Designing an antibody Fv against aminoglycoside N(6')-acetyltransferase type 1

The target is bacterial aminoglycoside N(6')-acetyltransferase type 1: MTTIRPIAPTDRAEWLRMRLALWPGEADAHKPDIDLFFAGENALLEQIWVAEEGDGENLVGFIELALRPYAEGCEASPVPFIEGWYVDEAHRQRGVGAQLVAAAEHWAREAGYQEMGSDTESFNALSITAHQALGFEVVEEITCFRKAL

The starting binder is an Fv with heavy and light variable domains: VH: EVQLQESGPSLVKPSQTLSLTCSVTGDSLTRLPWSWIRKFPGNKLEYMGYIAHNGDTYYHPSLKSRISITRDTSKNQYYLQLNSVTTEDTATYYCARPPLEYWGQGTSVTVSS VL: DIVLTQSPATLSVTPGDSVSLSCRASQSVFMYLHWYQQKSHESPRLLIKYTSALESGIPSRFSGSGSGTDFTLSINSVETEDFGMYFCQQSEEKPRTFGGGTKLEIK

This is the structural model for those sequences.
Amino acid sequence: MTTIRPIAPTDRAEWLRMRLALWPGEADAHKPDIDLFFAGENALLEQIWVAEEGDGENLVGFIELALRPYAEGCEASPVPFIEGWYVDEAHRQRGVGAQLVAAAEHWAREAGYQEMGSDTESFNALSITAHQALGFEVVEEITCFRKAL
Amino acid sequence: EVQLQESGPSLVKPSQTLSLTCSVTGDSLTRLPWSWIRKFPGNKLEYMGYIAHNGDTYYHPSLKSRISITRDTSKNQYYLQLNSVTTEDTATYYCARPPLEYWGQGTSVTVSS
Amino acid sequence: DIVLTQSPATLSVTPGDSVSLSCRASQSVFMYLHWYQQKSHESPRLLIKYTSALESGIPSRFSGSGSGTDFTLSINSVETEDFGMYFCQQSEEKPRTFGGGTKLEIK
């Protein structure tokens, strides 16, 4: 049985594990965001929901919701925006991802917002399909440039 | 730290308009909804409505014909106006940011001739 | 409108007792049920959000459980500061509604 709930400080280690699964890299690259969020000082992240299996500390997914100043293809400013959305591979296709999005959507509607944004890499067909299955529309495709100085 | 403070009259005559001000410090009115809630004698709470980040409003259906919630973002204040009051509008009025950790101290309003 | 029915209306206990307060919804509110405490001459204070998530600064003797239509606020070993009114509130749909309250009083 999967329970959706707000993240708690005791979830720190599992949140880090899932973040690293979603965004591979060094653990030290994630720790500042996590520390700032639990301190109430994260400037971007507004709400984080986790999916819990059973009665314990077995987390199987998370969603990070932000209020961005703006997003391409959205009319609201600020706009609720999914920054991260992850379900452990063994628990995919059991509705956990939809439950996480539903919690984020409910928060946004409670706050008076009428739209929510998200993004994904253009090559990520699974992410695109999953978003569309939940009623998201592709509204922009962008090319990002970087120049080292 | 977010703080909310209600101000306005403590006595209003029937058929008049009740006007209250909520002064907000420590947060902006343009990110999250800001609400008015009242508590009647007998401990009944009613969620009256809110003003959203963009100025759009939501009102309890039973109050829709007589309520107005507005704001002045330059003063960081939002307002309640309740027209045509009766003795049944006697209550303590709170400003708040629900489902919320921040409430004002409340202001007691009596509607009496 | 979703009606929230709280029981009992009054609960008299001795400090140190453990208690449970009930909130029942007229239709499912899923997990979108919140608990508030209000002491005399004070504003409401959020205790529990989303059924079971303890608000920052609230003592761990408070806990919430339930789902759908049947919810419980539990206080393990009541302290003298806990006496007062307790309200549940749903945010599943508008209008957002409160329960009628449970008064927790000293026996």

The site includes a target helix bearing H106, W107, E110 and A111, the following loop with G112 and Y113, and the strand residues I4, P6, E46, W49 and L67. Binder residues are labelled heavy or light and numbered sequentially along each chain, rather than by an antibody scheme. All structures and binding effects here are computed, not measured.

At the start, heavy R31 forms a salt bridge with target E46 and a backbone hydrogen bond with Y113. Heavy L32, P33 and H53 rest against target W107, A111 and Y113, respectively. Light M31, Y50 and A53 cover the patch formed by target I4, P6 and W49. Light Y32 and S91 engage target H106, and light R96 pairs with target E110. Each candidate is built from and compared with the baseline, the best design so far.

What do heavy R31I and light E92L do to the starting design?

Result: They are predicted to destabilize the complex greatly. Isoleucine cannot keep heavy R31's salt bridge to target E46, whereas light E92 only grazes target H106. The lost charge pair is a plausible cause, but the candidate cannot be placed reliably on the target. The baseline stands.

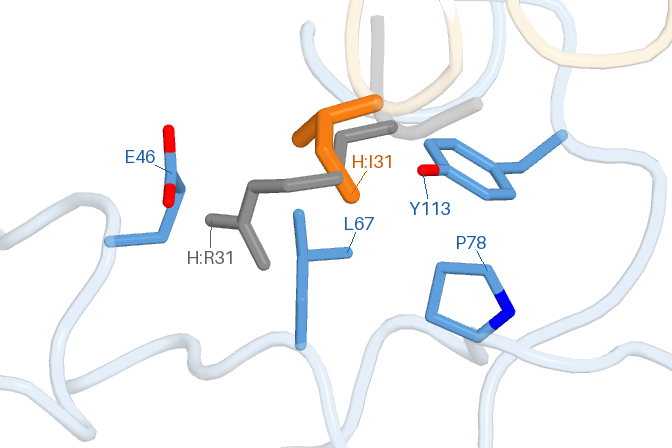
Heavy R31I is shown near target E46, L67, P78 and Y113, with the old side chain gray, the new one orange and target residues blue. Throughout, dashed lines are the polar contacts of just the one model drawn; only those that persist from model to model count as bonds in the text.

How does a candidate with heavy P98F and light A53S fare?

Result: It is predicted to stabilize the complex. Heavy P98 in CDR-H3 has no consistent partner, but phenylalanine lies against target W107, E110 and A111. Light residue 53 meets target P6 either way. The large ring probably helps by covering more of the helix, though neither mutation is tested alone. Both enter the baseline.

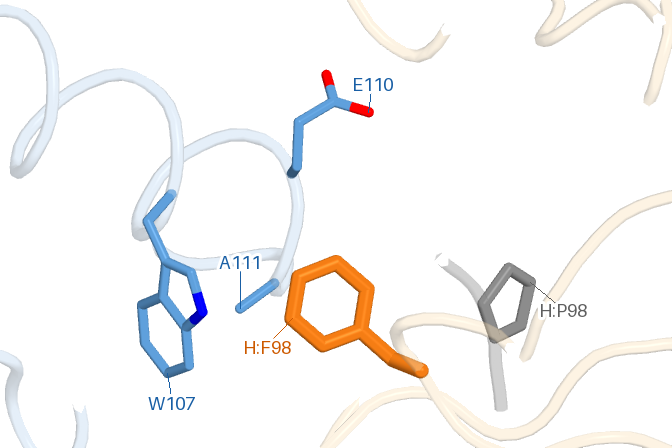
Heavy P98F is shown with target W107, E110 and A111.

What follows from heavy E101K with light F30N?

Result: The pair is predicted to stabilize the complex and is carried forward. Neither position, in CDR-H3 and CDR-L1 respectively, has lasting contact with the target before or after. Heavy L32 gains a contact with target L67, but the contacts do not show how these mutations help.

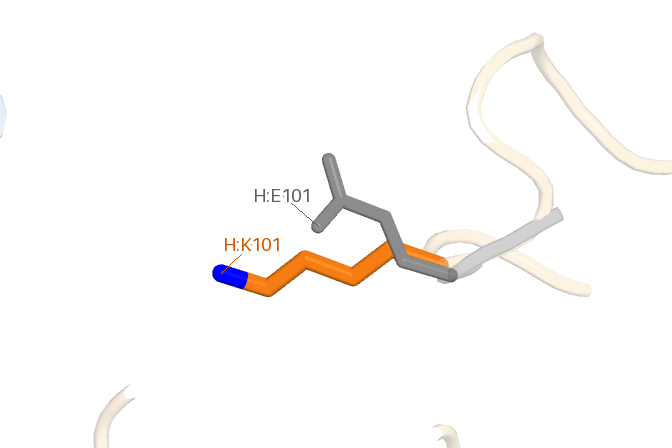
Heavy E101K is shown, with no target residue near enough to draw.

What is the effect of heavy P33A and heavy A52S?

Result: Predicted stability is about the same, so neither is kept. Alanine at heavy 33 meets target A111 as proline does, and serine at heavy 52, like alanine, only brushes target G112. The added hydroxyl finds no hydrogen bond to the target here.

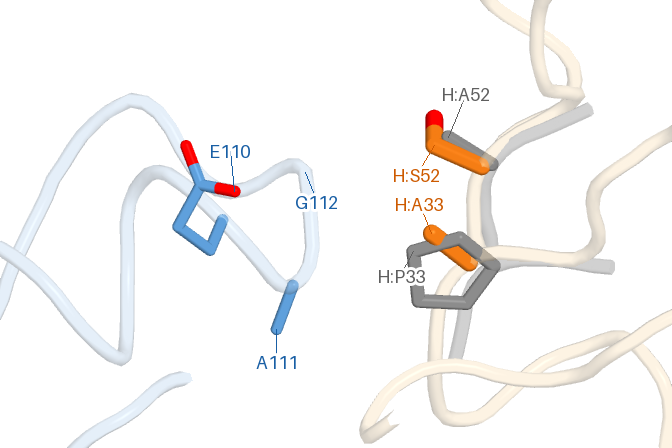
Heavy P33A and A52S are shown with target E110, A111 and G112.

How does the complex respond to heavy F98L and light R96Y?

Result: A large destabilization is predicted, and the baseline stays. Leucine gives up the ring's contacts with target W107 and A111 and scarcely reaches E110. Neutral tyrosine loses light R96's salt bridge to target E110 and its hydrogen bond to that residue's backbone. Heavy L32 also leaves target L67. Either mutation could account for the decline.

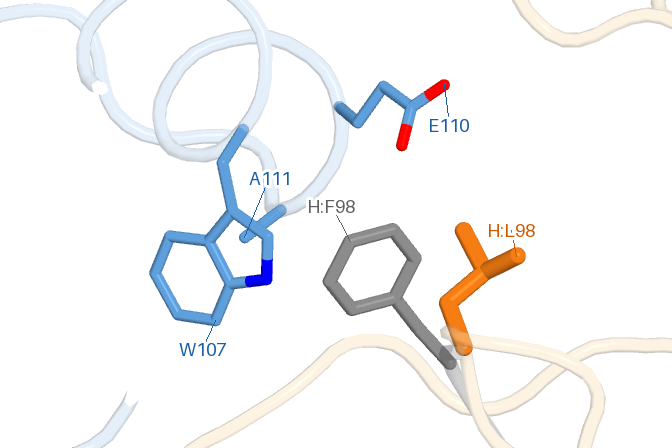
Heavy F98L is shown beside target W107, E110 and A111.

What happens when heavy P33A is paired with light M31I?

Result: The complex is predicted to be about as stable as before. Alanine, which has the backbone NH that proline lacks, now makes a main-chain hydrogen bond with target A111. Heavy A52 and H53 engage target G112, and the backbone bond to target Y113 passes from heavy R31 to heavy L32. However, the shorter, branched light I31 hardly reaches target I4 and W49, which methionine covers. Gains and losses may cancel, and neither mutation is retained.

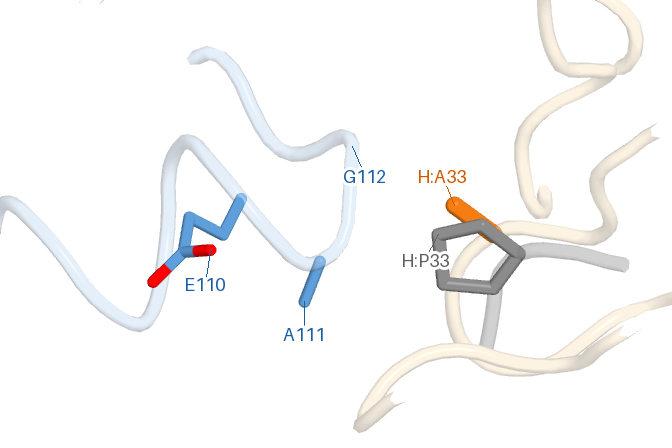
Heavy P33A is shown near target E110, A111 and G112.

What comes of light Y32I together with light R96L?

Result: These mutations are predicted to destabilize the complex severely and are dropped. Isoleucine still meets target H106, but leucine cannot pair with the charge of target E110. Light S91 gains a hydrogen bond to that glutamate, while light M31 loses target I4. The missing salt bridge may contribute, but so may the missing aromatic ring.

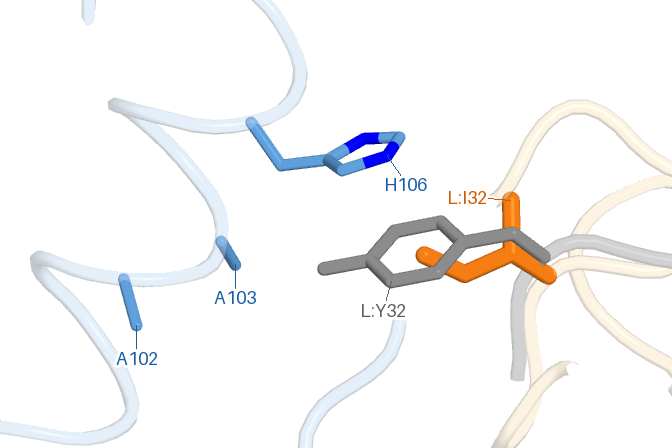
Light Y32I is shown with target A102, A103 and H106.

How do heavy P33L, A52N and F98I fare alongside light M31F?

Result: The prediction is a far less stable complex, leaving the baseline in place. The candidate removes the heavy F98 ring from the target helix and puts bulkier groups beside target A111, G112 and the I4 and W49 patch. Crowding is possible, but without a dependable model of the bound state the cause is unresolved.

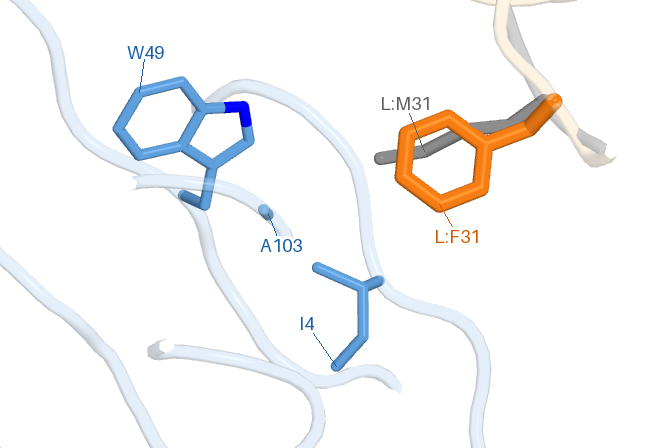
Light M31F is shown with target I4, W49 and A103.

What is the outcome of heavy T30V, L32F and F98S with light Y50G?

Result: The set is predicted to destabilize the complex greatly and is discarded. In the baseline, heavy T30 is peripheral, heavy L32 lies against target L67 and W107, heavy F98 covers the helix, and light Y50 meets target P6. Trading aromatic rings for serine and glycine plausibly removes useful surface, although the new arrangement is too uncertain to read.

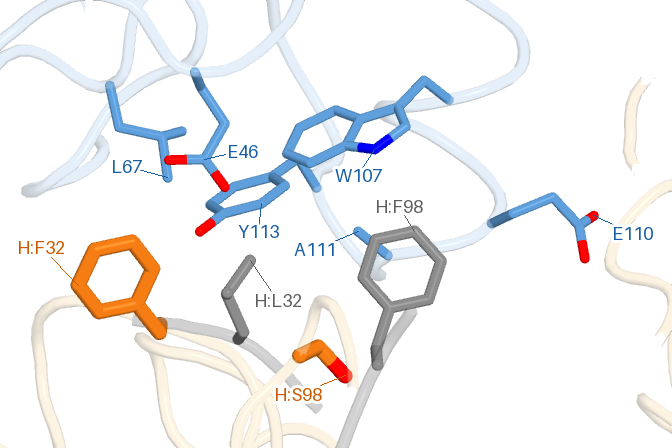
Heavy L32F and F98S are shown among target E46, L67, W107, E110, A111 and Y113.

Where do light S53D and light S91Q leave the design?

Result: The complex is predicted to be strongly destabilized, so neither is adopted. Aspartate keeps the contact with target P6, and glutamine keeps the backbone bond to target H106 while adding contact with E110. These contacts do not explain the loss. A charge beside nonpolar proline, or extra bulk beside the helix, might be costly.

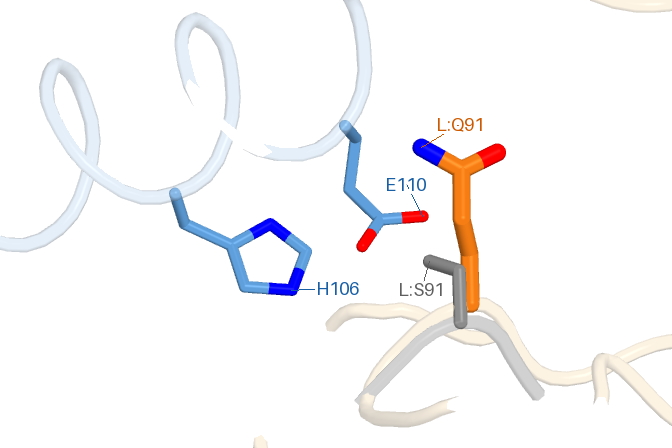
Light S91Q is shown with target H106 and E110.

What do heavy P33A, W34Y, A52S and H53P do in combination?

Result: They are predicted to stabilize the complex, and all four join the baseline. Heavy A33 exchanges packing against target A111 for a main-chain hydrogen bond. Heavy S52 now sits against target G112 and bonds to its backbone, and heavy P53 meets G112 as well as Y113. Heavy residue 34 has no persistent target contact in either form, and light S91 gains a hydrogen bond to target E110. Since heavy P33A and A52S alone make little difference, heavy H53P, W34Y or both seem necessary, perhaps to shape the loops.

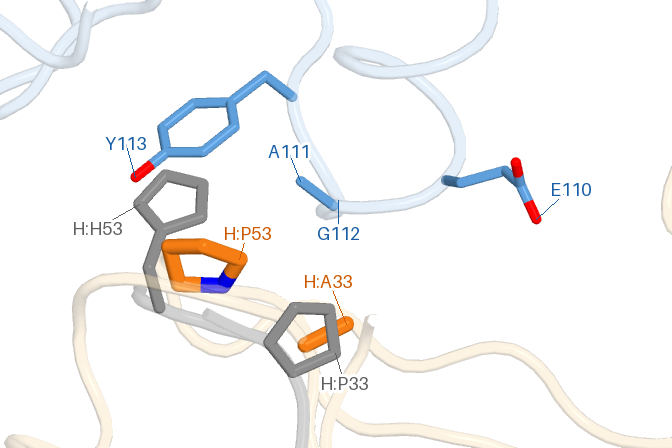
Heavy H53P and P33A are shown with target E110, A111, G112 and Y113.

How does a candidate carrying heavy R31N and Y50W plus light Y50L and R96Q compare?

Result: It is predicted to destabilize the complex by a wide margin and is set aside. The neutral amides lose the salt bridges to target E46 and E110. Light L50 keeps target P6, but both it and light M31 lose target W49. Heavy L32 parts from target L67, and heavy S52 loses its bond to target G112. Heavy W50 newly reaches G112, which apparently cannot offset such widespread losses.

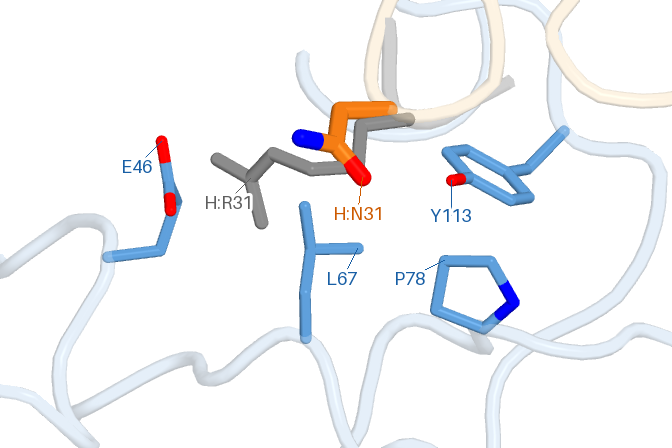
Heavy R31N is shown with target E46, L67, P78 and Y113.

What happens with light Y32F and light Y50R?

Result: A major destabilization is predicted, and the baseline holds. One mutation removes a hydroxyl from the ring beside target H106, and the other replaces the ring against target P6 and W49 with a flexible, charged chain. The latter seems the harsher chemical change, but no trustworthy bound structure emerges to support that inference.

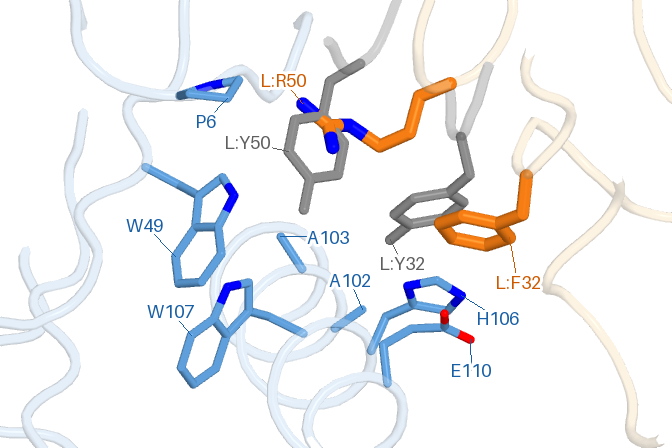
Light Y50R and Y32F are shown with target residues including P6, W49, H106 and E110.

What effect do light E92M and light R96Y have?

Result: Predicted stability is essentially unchanged, and neither is carried forward. Light residue 92 stays at the fringe of target H106. Tyrosine again loses the salt bridge to target E110, but this time light Y50 contacts that glutamate and hydrogen-bonds to it. This may compensate, suggesting that the arginine is replaceable in some settings.

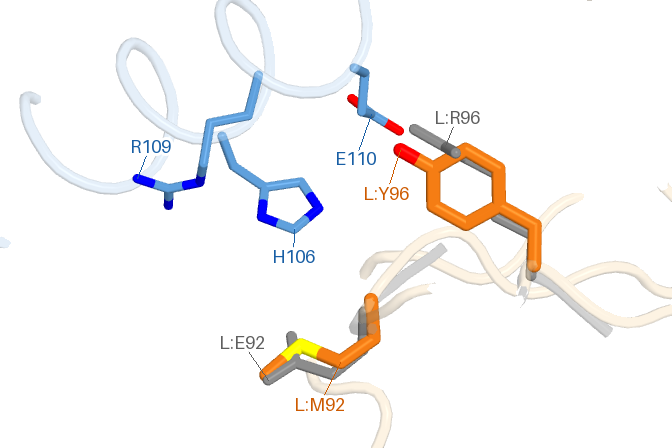
Light R96Y and E92M are shown with target H106, R109 and E110.

How do heavy L32M and light K49S affect the complex?

Result: They are predicted to leave its stability much the same, so the baseline remains. Methionine, also hydrophobic, meets target L67 and W107 just as leucine does. Light residue 49, in the framework, has no regular target partner as lysine or serine.

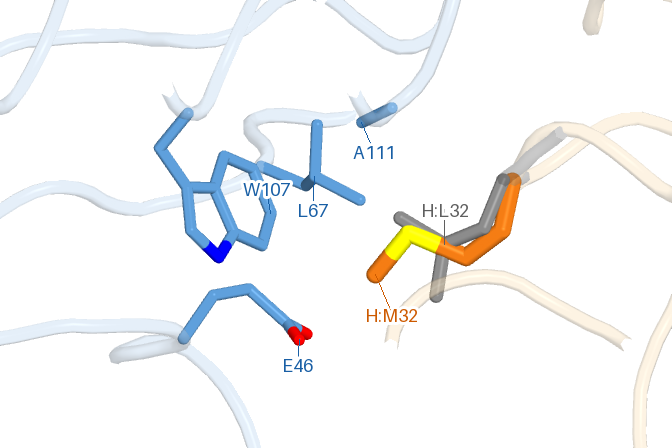
Heavy L32M is shown with target E46, L67, W107 and A111.

What results from heavy R31E with light S53I?

Result: The pair is predicted to destabilize the complex sharply and is not kept. Glutamate retains the backbone bond to target Y113 and reaches P78, but the salt bridge to E46 disappears, as does heavy L32's contact with target L67. Isoleucine still rests on target P6. Repulsion between the glutamates is a reasonable explanation, though light S53I may share responsibility.

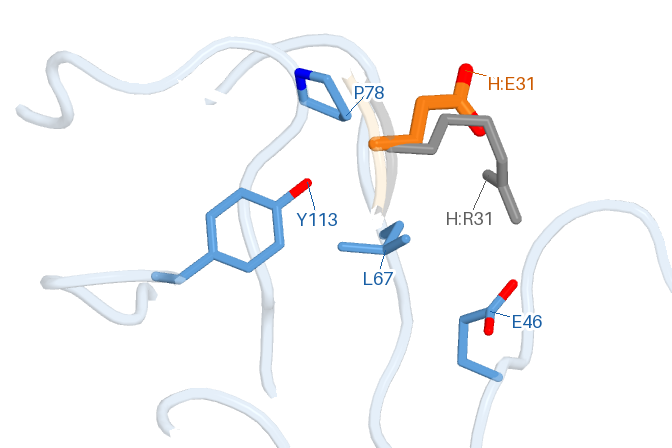
Heavy R31E is shown with target E46, L67, P78 and Y113.

The best design overall carries heavy P33A, W34Y, A52S, H53P, P98F and E101K with light F30N and A53S: VH: EVQLQESGPSLVKPSQTLSLTCSVTGDSLTRLAYSWIRKFPGNKLEYMGYISPNGDTYYHPSLKSRISITRDTSKNQYYLQLNSVTTEDTATYYCARFPLKYWGQGTSVTVSS VL: DIVLTQSPATLSVTPGDSVSLSCRASQSVNMYLHWYQQKSHESPRLLIKYTSSLESGIPSRFSGSGSGTDFTLSINSVETEDFGMYFCQQSEEKPRTFGGGTKLEIK

It is predicted to form a far more stable complex than the starting design, and its interface is modelled with confidence.

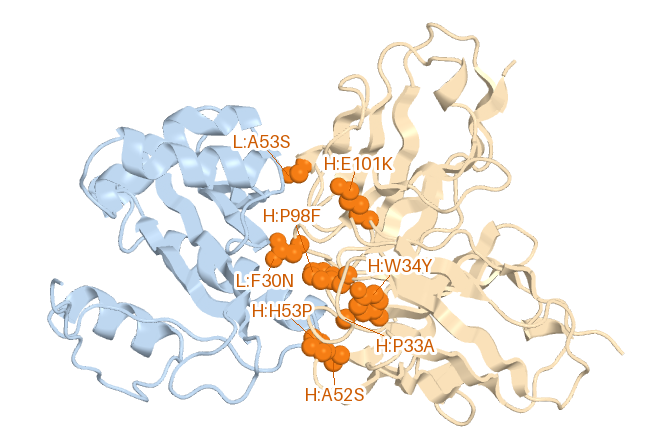
The whole final complex is shown with the target pale blue, the binder pale orange and side chains that differ from the start as orange spheres.

For this target, the predictions favor nonpolar contacts supported by complementary charges, although every candidate combines mutations, so individual roles are inferred. They favor an aromatic ring at heavy 98 over target W107, E110 and A111, and leucine or methionine at heavy 32 against target L67 and W107. Along target A111 to Y113, they favor compact residues, with heavy A33 and S52 bonding to the backbone alongside heavy P53. Light M31 and Y50 suit the target's I4, P6 and W49 patch, with a small residue at light 53, while light Y32 and S91 suit target H106.

The predictions also favor arginine at heavy 31 for target E46, and a polar partner for target E110, usually light R96. The changes to avoid are those that recur in strongly destabilized models: removing the positive charge at heavy 31, removing the ring at heavy 98 or light 50, enlarging light 53 beyond serine, and replacing light R96 without adequate compensation at target E110.